# Mutating a nanobody against a Nevskiaceae antibiotic biosynthesis monooxygenase

Target, antibiotic biosynthesis monooxygenase from Nevskiaceae: MASASVHPPASLSDAAAPQFAVLYQWSVKPGEVRNFVAAWTELTERIRVRFGSGGSRLHRSMQGTWIAYAQWPSQAASEAMSELLSQEGPLDPALRDRFLATIDDTWAPVLLSVHKDLLS

Starting nanobody, numbered sequentially along the chain: QVQLAESGGGLVQPGGSLRLSCSASGGSLSINIMGWYRQAPGKQRELVASIAASRSGRTNYADSVKGRFTISRDNVEKRVYLEMNNLKPEDTAVYYCNADPFPGEYWGQGTQVTVSS

Modelled complex:
């Protein structure tokens, strides 16, 4: 009988397993896709390095909009980033402005609690 | 420093109305989308309404509030309003202002709305 079977991993000891996610969606101005992807990539990497997000995947939908699935170890981790950015401002204001300049339209994000995770 | 400040919450009887306001302050920050989320005790925070600042001015509403709530934006200021009409007890929650969740993810501290007879 393995004693580990009665001690489910705590969220802290399972930091690579996400418990919270956000879906973002945008449309991108004509001719700006290259700039959008470059800025999105750099911003996403800075967020991962600075705040410990679980990373993100960027998709182009068949309708031509762009969808990102962003993972966090917890909702609290995401909220800690929000508090710091509110106090200190954006990580890189110029990069933020370059990203926003590529955007044609924006949808409200969808906040997700990870219920089951079968990704490998 | 970026701050979102909500106001306009309170206690109201069913069928009543409230107007929430949220302002964003701090720096020369562009804001691409603002919105309202709400959270009732023991429930997840859910979208109520959003409005994009981009050329479309796209609005989105939760199904439960369509026809009763209206989001609008001051075209000169970083300010958003939520007009809430025909309020129901199920609308009772803390209402949070949100701006540019990516790449900024800014939230207000929340304002309480209570609908009870």
């Amino acid at each position: 009988m393995a004693s580990a079977s009665v001690h489910p991993p705590a969220s802290l000891s399972d930091a690579a397993a996400p418990q919270f996610a956000v879906l973002y969606q945008w449309s991108v101005k004509p001719g700006e896709v290259r700039n959008f992807v470059a800025a999105w990539t750099e911003l996403t990497e800075r967020i991962r390095v600075r705040f410990g997000s679980g990373g993100s995947r960027l998709h182009r939908s068949m309708q031509g909009t762009w969808i990102a699935y962003a993972q966090w170890p917890s909702q609290a981790a995401s909220e800690a980033m929000s508090e710091l950015l509110s106090q200190e401002g954006p990580l890189d204001p110029a990069l933020r402005d370059r990203f926003l300049a590529t955007i044609d339209d924006t949808w409200a994000p969808v906040l997700l609690s990870v219920h089951k995770d079968l990704l490998s | 420093q970026v701050q979102l400040a909500e106001s306009g919450g309170g206690l109201v009887q069913p069928g009543g109305s409230l107007r929430l306001s949220c302002s964003a302050s701090g720096g020369s920050l562009s804001i691409n989308i603002m919105g309202w989320y709400r959270q009732a005790p023991g429930k997840q925070r859910e979208l109520v309404a959003s409005i994009a600042a981009s050329r479309s001015g796209r609005t989105n509403y939760a199904d439960s509030v369509k026809g009763r709530f209206t989001i609008s934006r001051d075209n000169v200021e970083k300010r958003v309003y939520l007009e809430m009409n025909n309020l129901k007890p199920e609308d009772t929650a803390v209402y949070y202002c949100n701006a540019d969740p990516f790449p900024g993810e800014y939230w207000g501290q929340g304002t309480q709305v209570t609908v009870s007879s």

All structures and binding outcomes were computational predictions, and none was measured experimentally.

## Trial 1: A52V

A52V, in CDR2, weakened the modelled interaction, so the starting design remained the incumbent. Like alanine, valine only grazed target D105 and T106. Binder R45 gained a salt bridge to target E79, but binder S54 and S56 lost their hydrogen bonds to target D105, suggesting that the added bulk disturbed the loop.

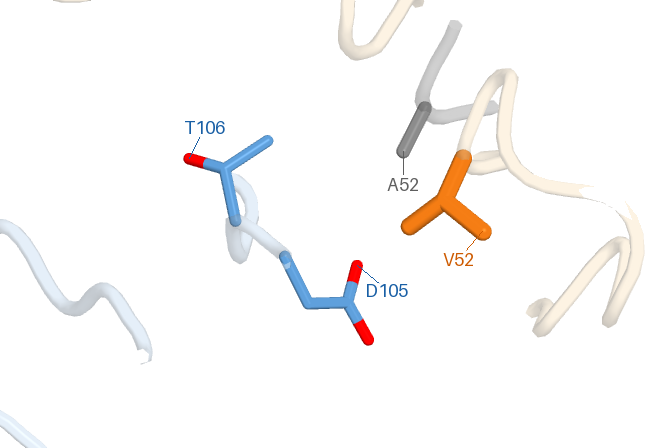
A52V beside target D105 and T106, with the old side chain in gray, the new one in orange and target residues in blue. These views use one predicted model apiece and draw its polar contacts as dashes; a bond that most other predictions lack is treated as absent in the text.

## Trial 2: G104I

The CDR3 mutation G104I came out behind in the prediction. Glycine had scarcely reached target L85, whereas isoleucine rested against both L85 and P90. This extra hydrophobic contact did not pay off, perhaps because the loop needed a backbone shape that glycine adopts more easily.

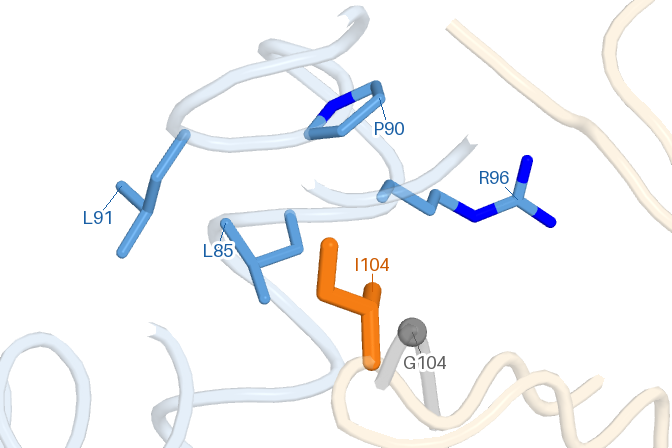
G104I with target L85, P90, L91 and R96.

## Trial 3: I31D

I31D, in CDR1, was computed to be highly unfavorable. Isoleucine had made no consistent contact with the target, yet with aspartate the complex could not be modelled reliably. The contacts did not explain this, although isoleucine may have supported the loop's own structure.

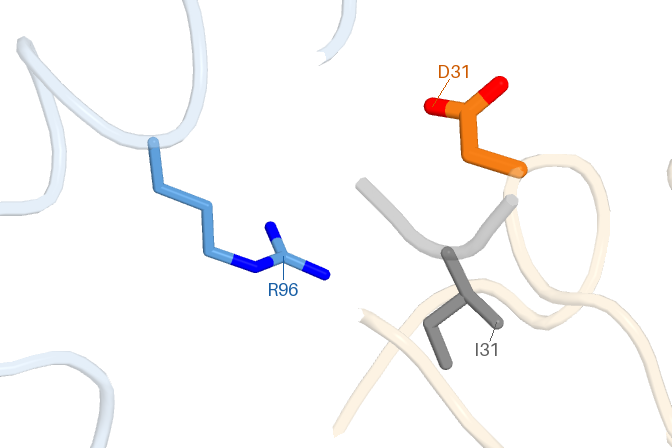
I31D with target R96.

## Trial 4: S54T

With S54T in CDR2, the modelled interaction became much stronger, and this design became the incumbent. Serine had touched and hydrogen-bonded to D105 on a target strand. Threonine kept both interactions and also lay against target D104, while binder G104 gained a backbone hydrogen bond to target S82. The added methyl group probably improved the fit while preserving the hydroxyl that suited the aspartate.

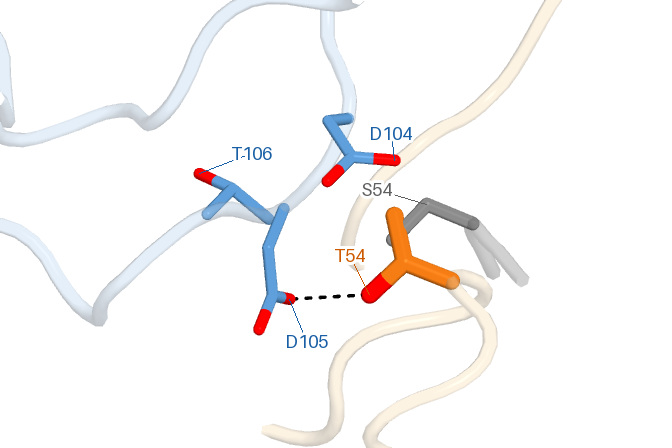
S54T with target D104, D105 and T106.

## Trial 5: A52V

Made on the incumbent carrying T54, A52V came out far behind in the prediction. Valine now pressed against target T106, which alanine had only brushed, but the hydrogen bond from binder G104 to target S82 disappeared. Both trials of this mutation suggested that the position needed a small residue.

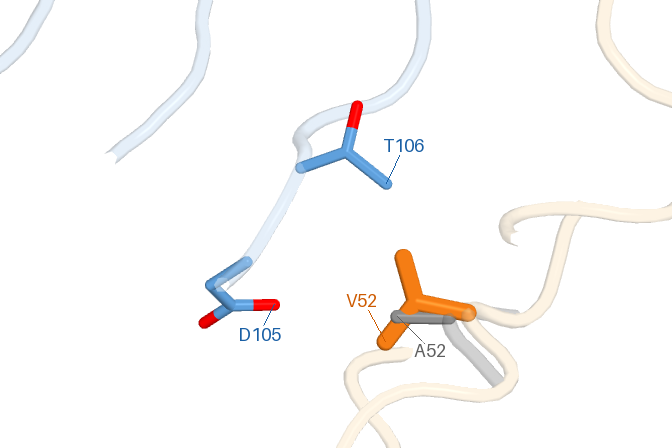
A52V with target D105 and T106.

## Trial 6: F102Y

F102Y, in CDR3, greatly weakened the modelled interaction. Phenylalanine had nestled among target Y24, W26, W40, L43 and F99. Tyrosine kept these neighbors and added a hydrogen bond to W40, while binder N32 lost its bond to the backbone of target L100. Burying a hydroxyl in so hydrophobic a pocket may have cost more than the new bond returned.

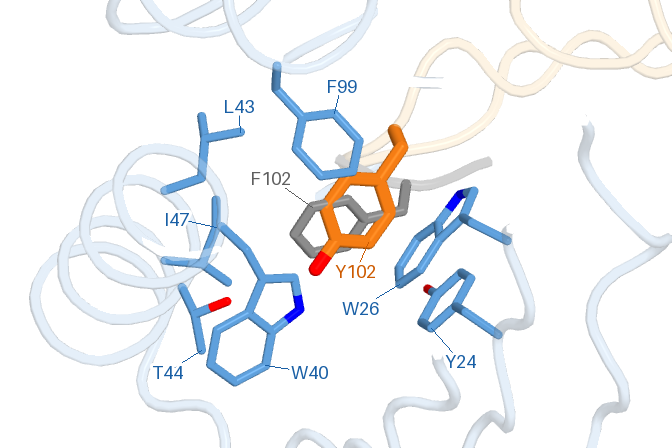
F102Y among target Y24, W26, W40, L43, T44, I47 and F99.

## Trial 7: E105Y

The prediction put E105Y, also in CDR3, far behind the incumbent. Glutamate had formed a salt bridge with target R96 and lain against L85 and P90. With tyrosine the nanobody sat differently, and the residue instead met target L111 and made a backbone hydrogen bond to target S82. Losing the charge pair probably removed an anchor for the loop.

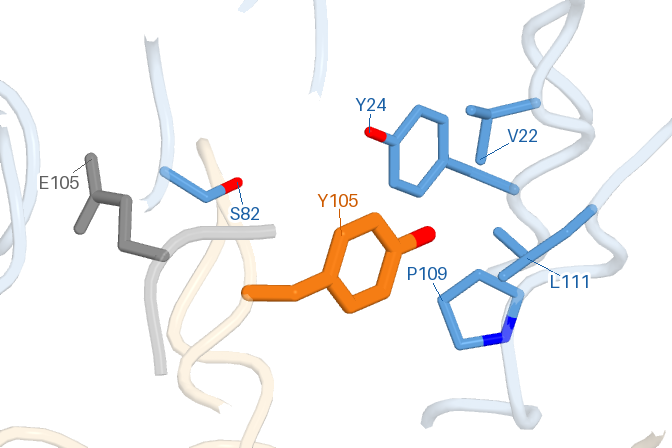
E105Y with target V22, Y24, S82, P109 and L111, the old binder superimposed on the new pose.

## Trial 8: Y106L

Y106L, at the end of CDR3, was computed to be unfavorable. Tyrosine had leaned on target P90 and R96, whereas leucine made only glancing contact with L85 and R96. Binder E105 also lost its salt bridge to target R96. A broad aromatic ring seemed better suited to covering the proline and arginine.

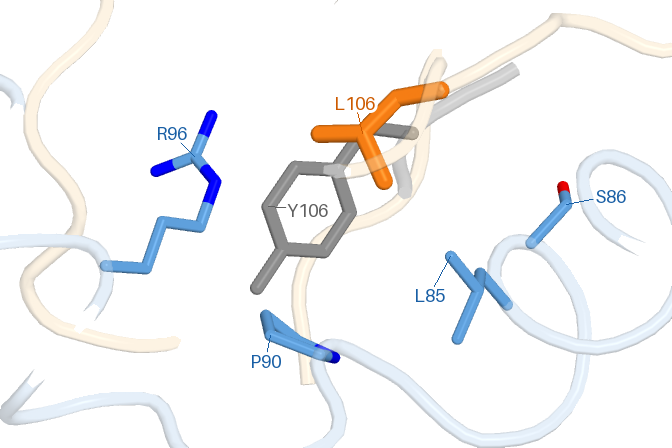
Y106L with target L85, S86, P90 and R96.

## Trial 9: P103N

The modelled interaction was much weaker with P103N in CDR3. Proline had sat against L43 and R96 on the target's helices, and asparagine met target I47 instead. Binder S30 and N32 also lost their contacts with target L100, suggesting that the rigid proline helped position more than its own loop.

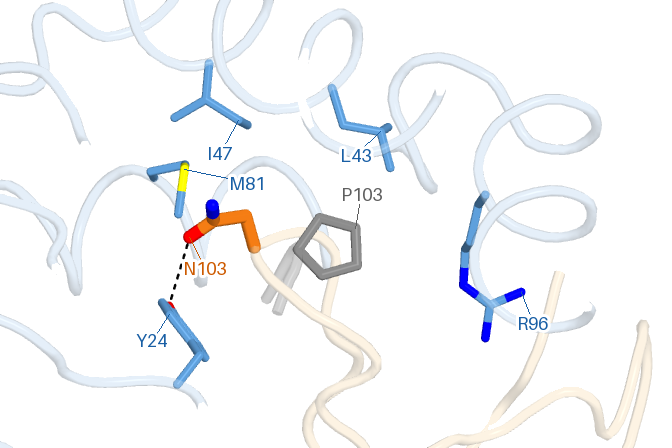
P103N with target Y24, L43, I47, M81 and R96.

## Trial 10: R58G

R58G, in CDR2, proved highly unfavorable in the prediction. Arginine had formed a salt bridge with target D105, hydrogen-bonded to the backbone of T106 and lain along W107. Glycine offered neither the charge nor the reach, which probably explained why no reliable binding arrangement emerged.

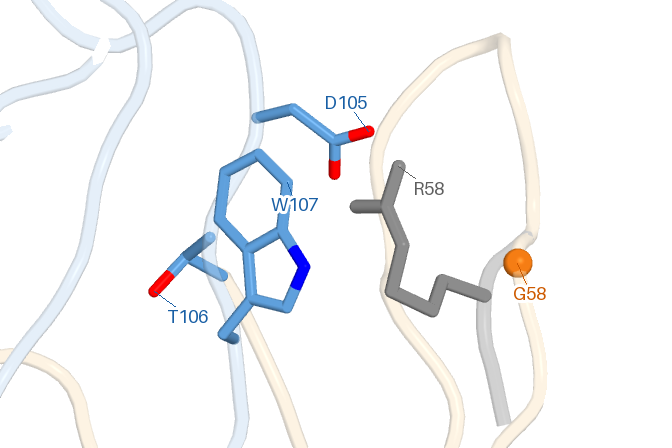
R58G with target D105, T106 and W107.

## Trial 11: P103G

P103G left the modelled interaction far weaker than the incumbent's. Glycine retained only faint contact with target L43 and R96, and binder S30 and N32 again came away from target L100. Together with the asparagine result, this pointed to a need for proline's nonpolar ring and constrained backbone.

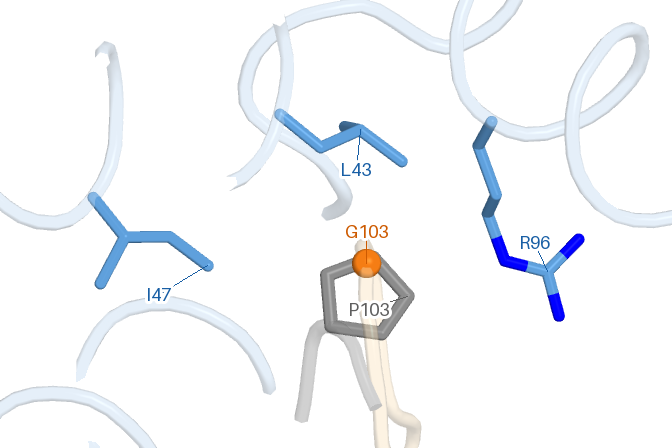
P103G with target L43, I47 and R96.

## Trial 12: G104H

G104H came out behind in the prediction. Histidine reached target L85 and P90, as isoleucine had, but gave up glycine's backbone hydrogen bond to target S82. Binder E105 lost its contacts with L85 and P90 and its salt bridge to target R96, so the new side chain appeared to displace a useful neighbor.

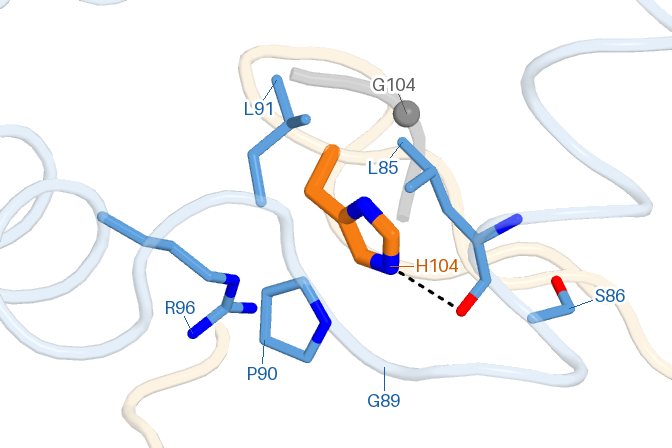
G104H with target L85, S86, G89, P90, L91 and R96.

## Trial 13: L29D

L29D, in CDR1, strengthened the modelled interaction and joined T54 in a new incumbent. Leucine had only skimmed target R96 and D97, and aspartate made no lasting target contact. Binder Q1 gained contact with target P90, but the contacts offered no clear explanation. Replacing a little-used hydrophobic side chain with a charged one may have suited the loop.

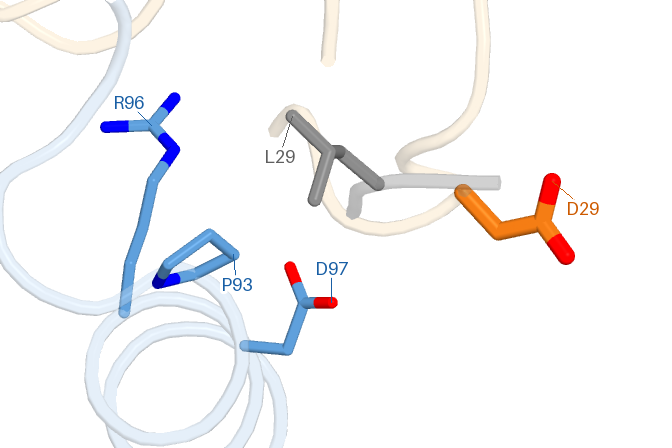
L29D with target P93, R96 and D97.

## Trial 14: G104T

G104T was computed to be strongly unfavorable. Threonine touched target L85 but lost the backbone hydrogen bond to target S82, and binder S28 lost its bond to target D97. Hydrophobic, aromatic and small polar replacements had now all trailed glycine, consistent with a need for its compactness or backbone freedom.

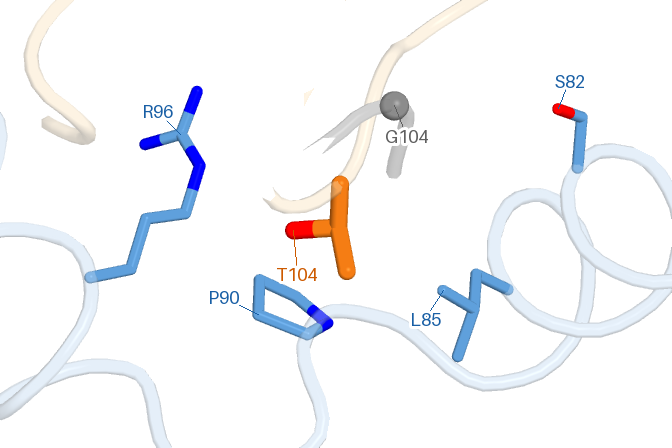
G104T with target S82, L85, P90 and R96.

## Trial 15: N32L

With N32L in CDR1, the design fell far behind in the prediction. Asparagine had hydrogen-bonded to the backbone of target L100 and touched I103. Leucine lay against L100 but could not supply that bond, and binder S28 and S30 lost their contacts with target D97 and L100, respectively. The amide probably helped hold CDR1 in place.

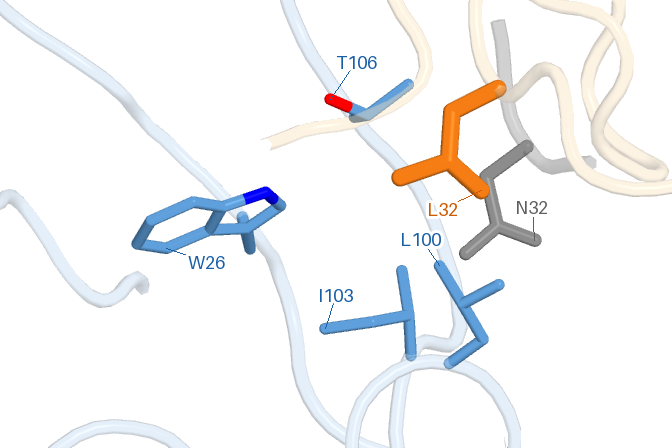
N32L with target W26, L100, I103 and T106.

## Trial 16: Y106K

Y106K made the modelled interaction much weaker. Tyrosine's contacts with target P90 and R96 gave way to a marginal one with S86, and binder G104 lost its bond to target S82. Like leucine, lysine lacked the flat ring, and its positive charge may have been a further liability near target R96.

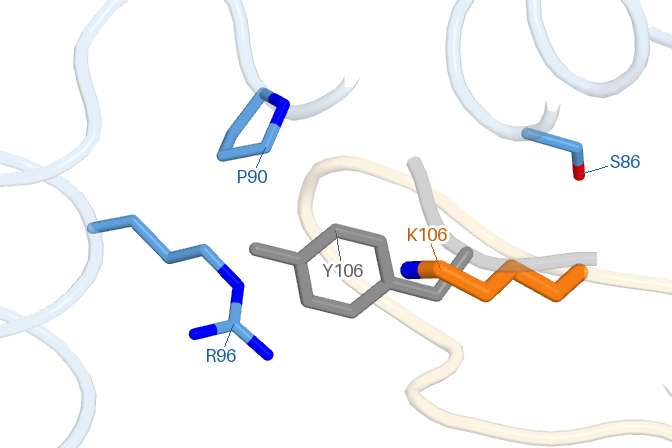
Y106K with target S86, P90 and R96.

## Trial 17: E105N

E105N was computed to be highly unfavorable. Glutamate's salt bridge to target R96, hydrogen bond to the backbone of L91 and contacts with L85 and P90 all vanished. The nanobody repositioned, leaving asparagine with a backbone hydrogen bond to target S82. As with tyrosine, a neutral residue seemed unable to hold the earlier arrangement.

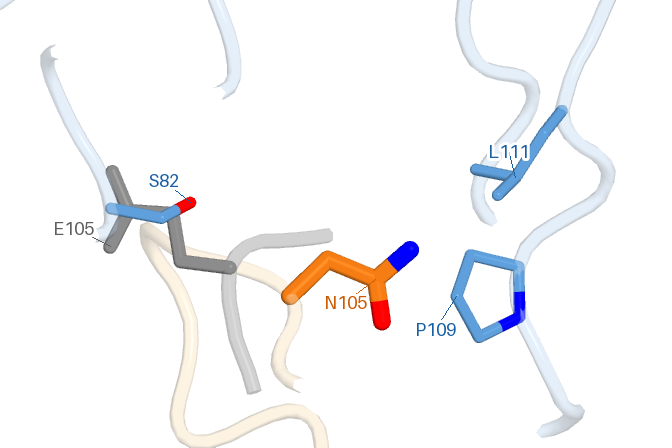
E105N with target S82, P109 and L111, the old binder superimposed on the new pose.

## The design carrying L29D and S54T

The last incumbent, with L29D and S54T, was the best design overall. It came out far ahead of the starting nanobody in the prediction, and its interface was modelled with confidence.

Final nanobody: QVQLAESGGGLVQPGGSLRLSCSASGGSDSINIMGWYRQAPGKQRELVASIAATRSGRTNYADSVKGRFTISRDNVEKRVYLEMNNLKPEDTAVYYCNADPFPGEYWGQGTQVTVSS

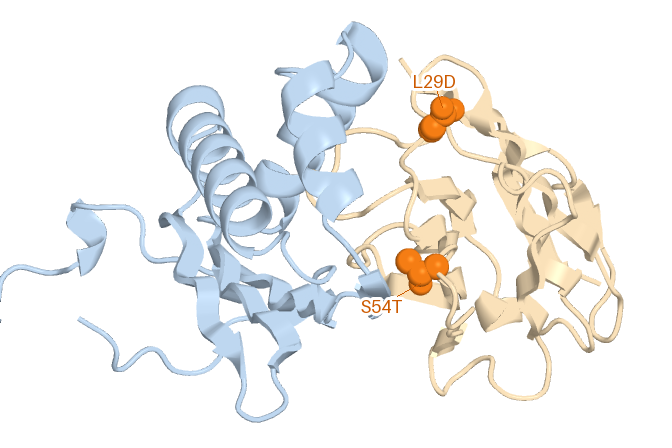
The final complex, with the target in pale blue, the binder in pale orange and the side chains that differ from the start as orange spheres.

## What the predictions favored against this target

In CDR3, the predictions favored phenylalanine at binder position 102, in the hydrophobic pocket of target Y24, W26, W40, L43 and F99, followed by proline at 103 and glycine at 104. Target R96 was best served by acidic and aromatic partners: binder E105 formed a salt bridge with it, and binder Y106 covered both it and target P90. Binder D100 also paired with R96 but was never mutated.

The acidic target strand at D104 and D105 favored hydroxyl and basic groups in CDR2, particularly binder T54 and R58, alongside the unvaried R55 and S56. In CDR1, the predictions favored asparagine at 32, bonded to the backbone of target L100. They also preferred aspartate to leucine at 29, for reasons that remained unclear.

The changes to avoid were added bulk at binder positions 52 and 104, a hydroxyl on the ring at 102, aspartate at 31, and loss of the proline at 103, the charges at 58 and 105, the amide at 32 or the ring at 106. New contacts alone were a poor guide, since several mutations gained them and still weakened the modelled interaction.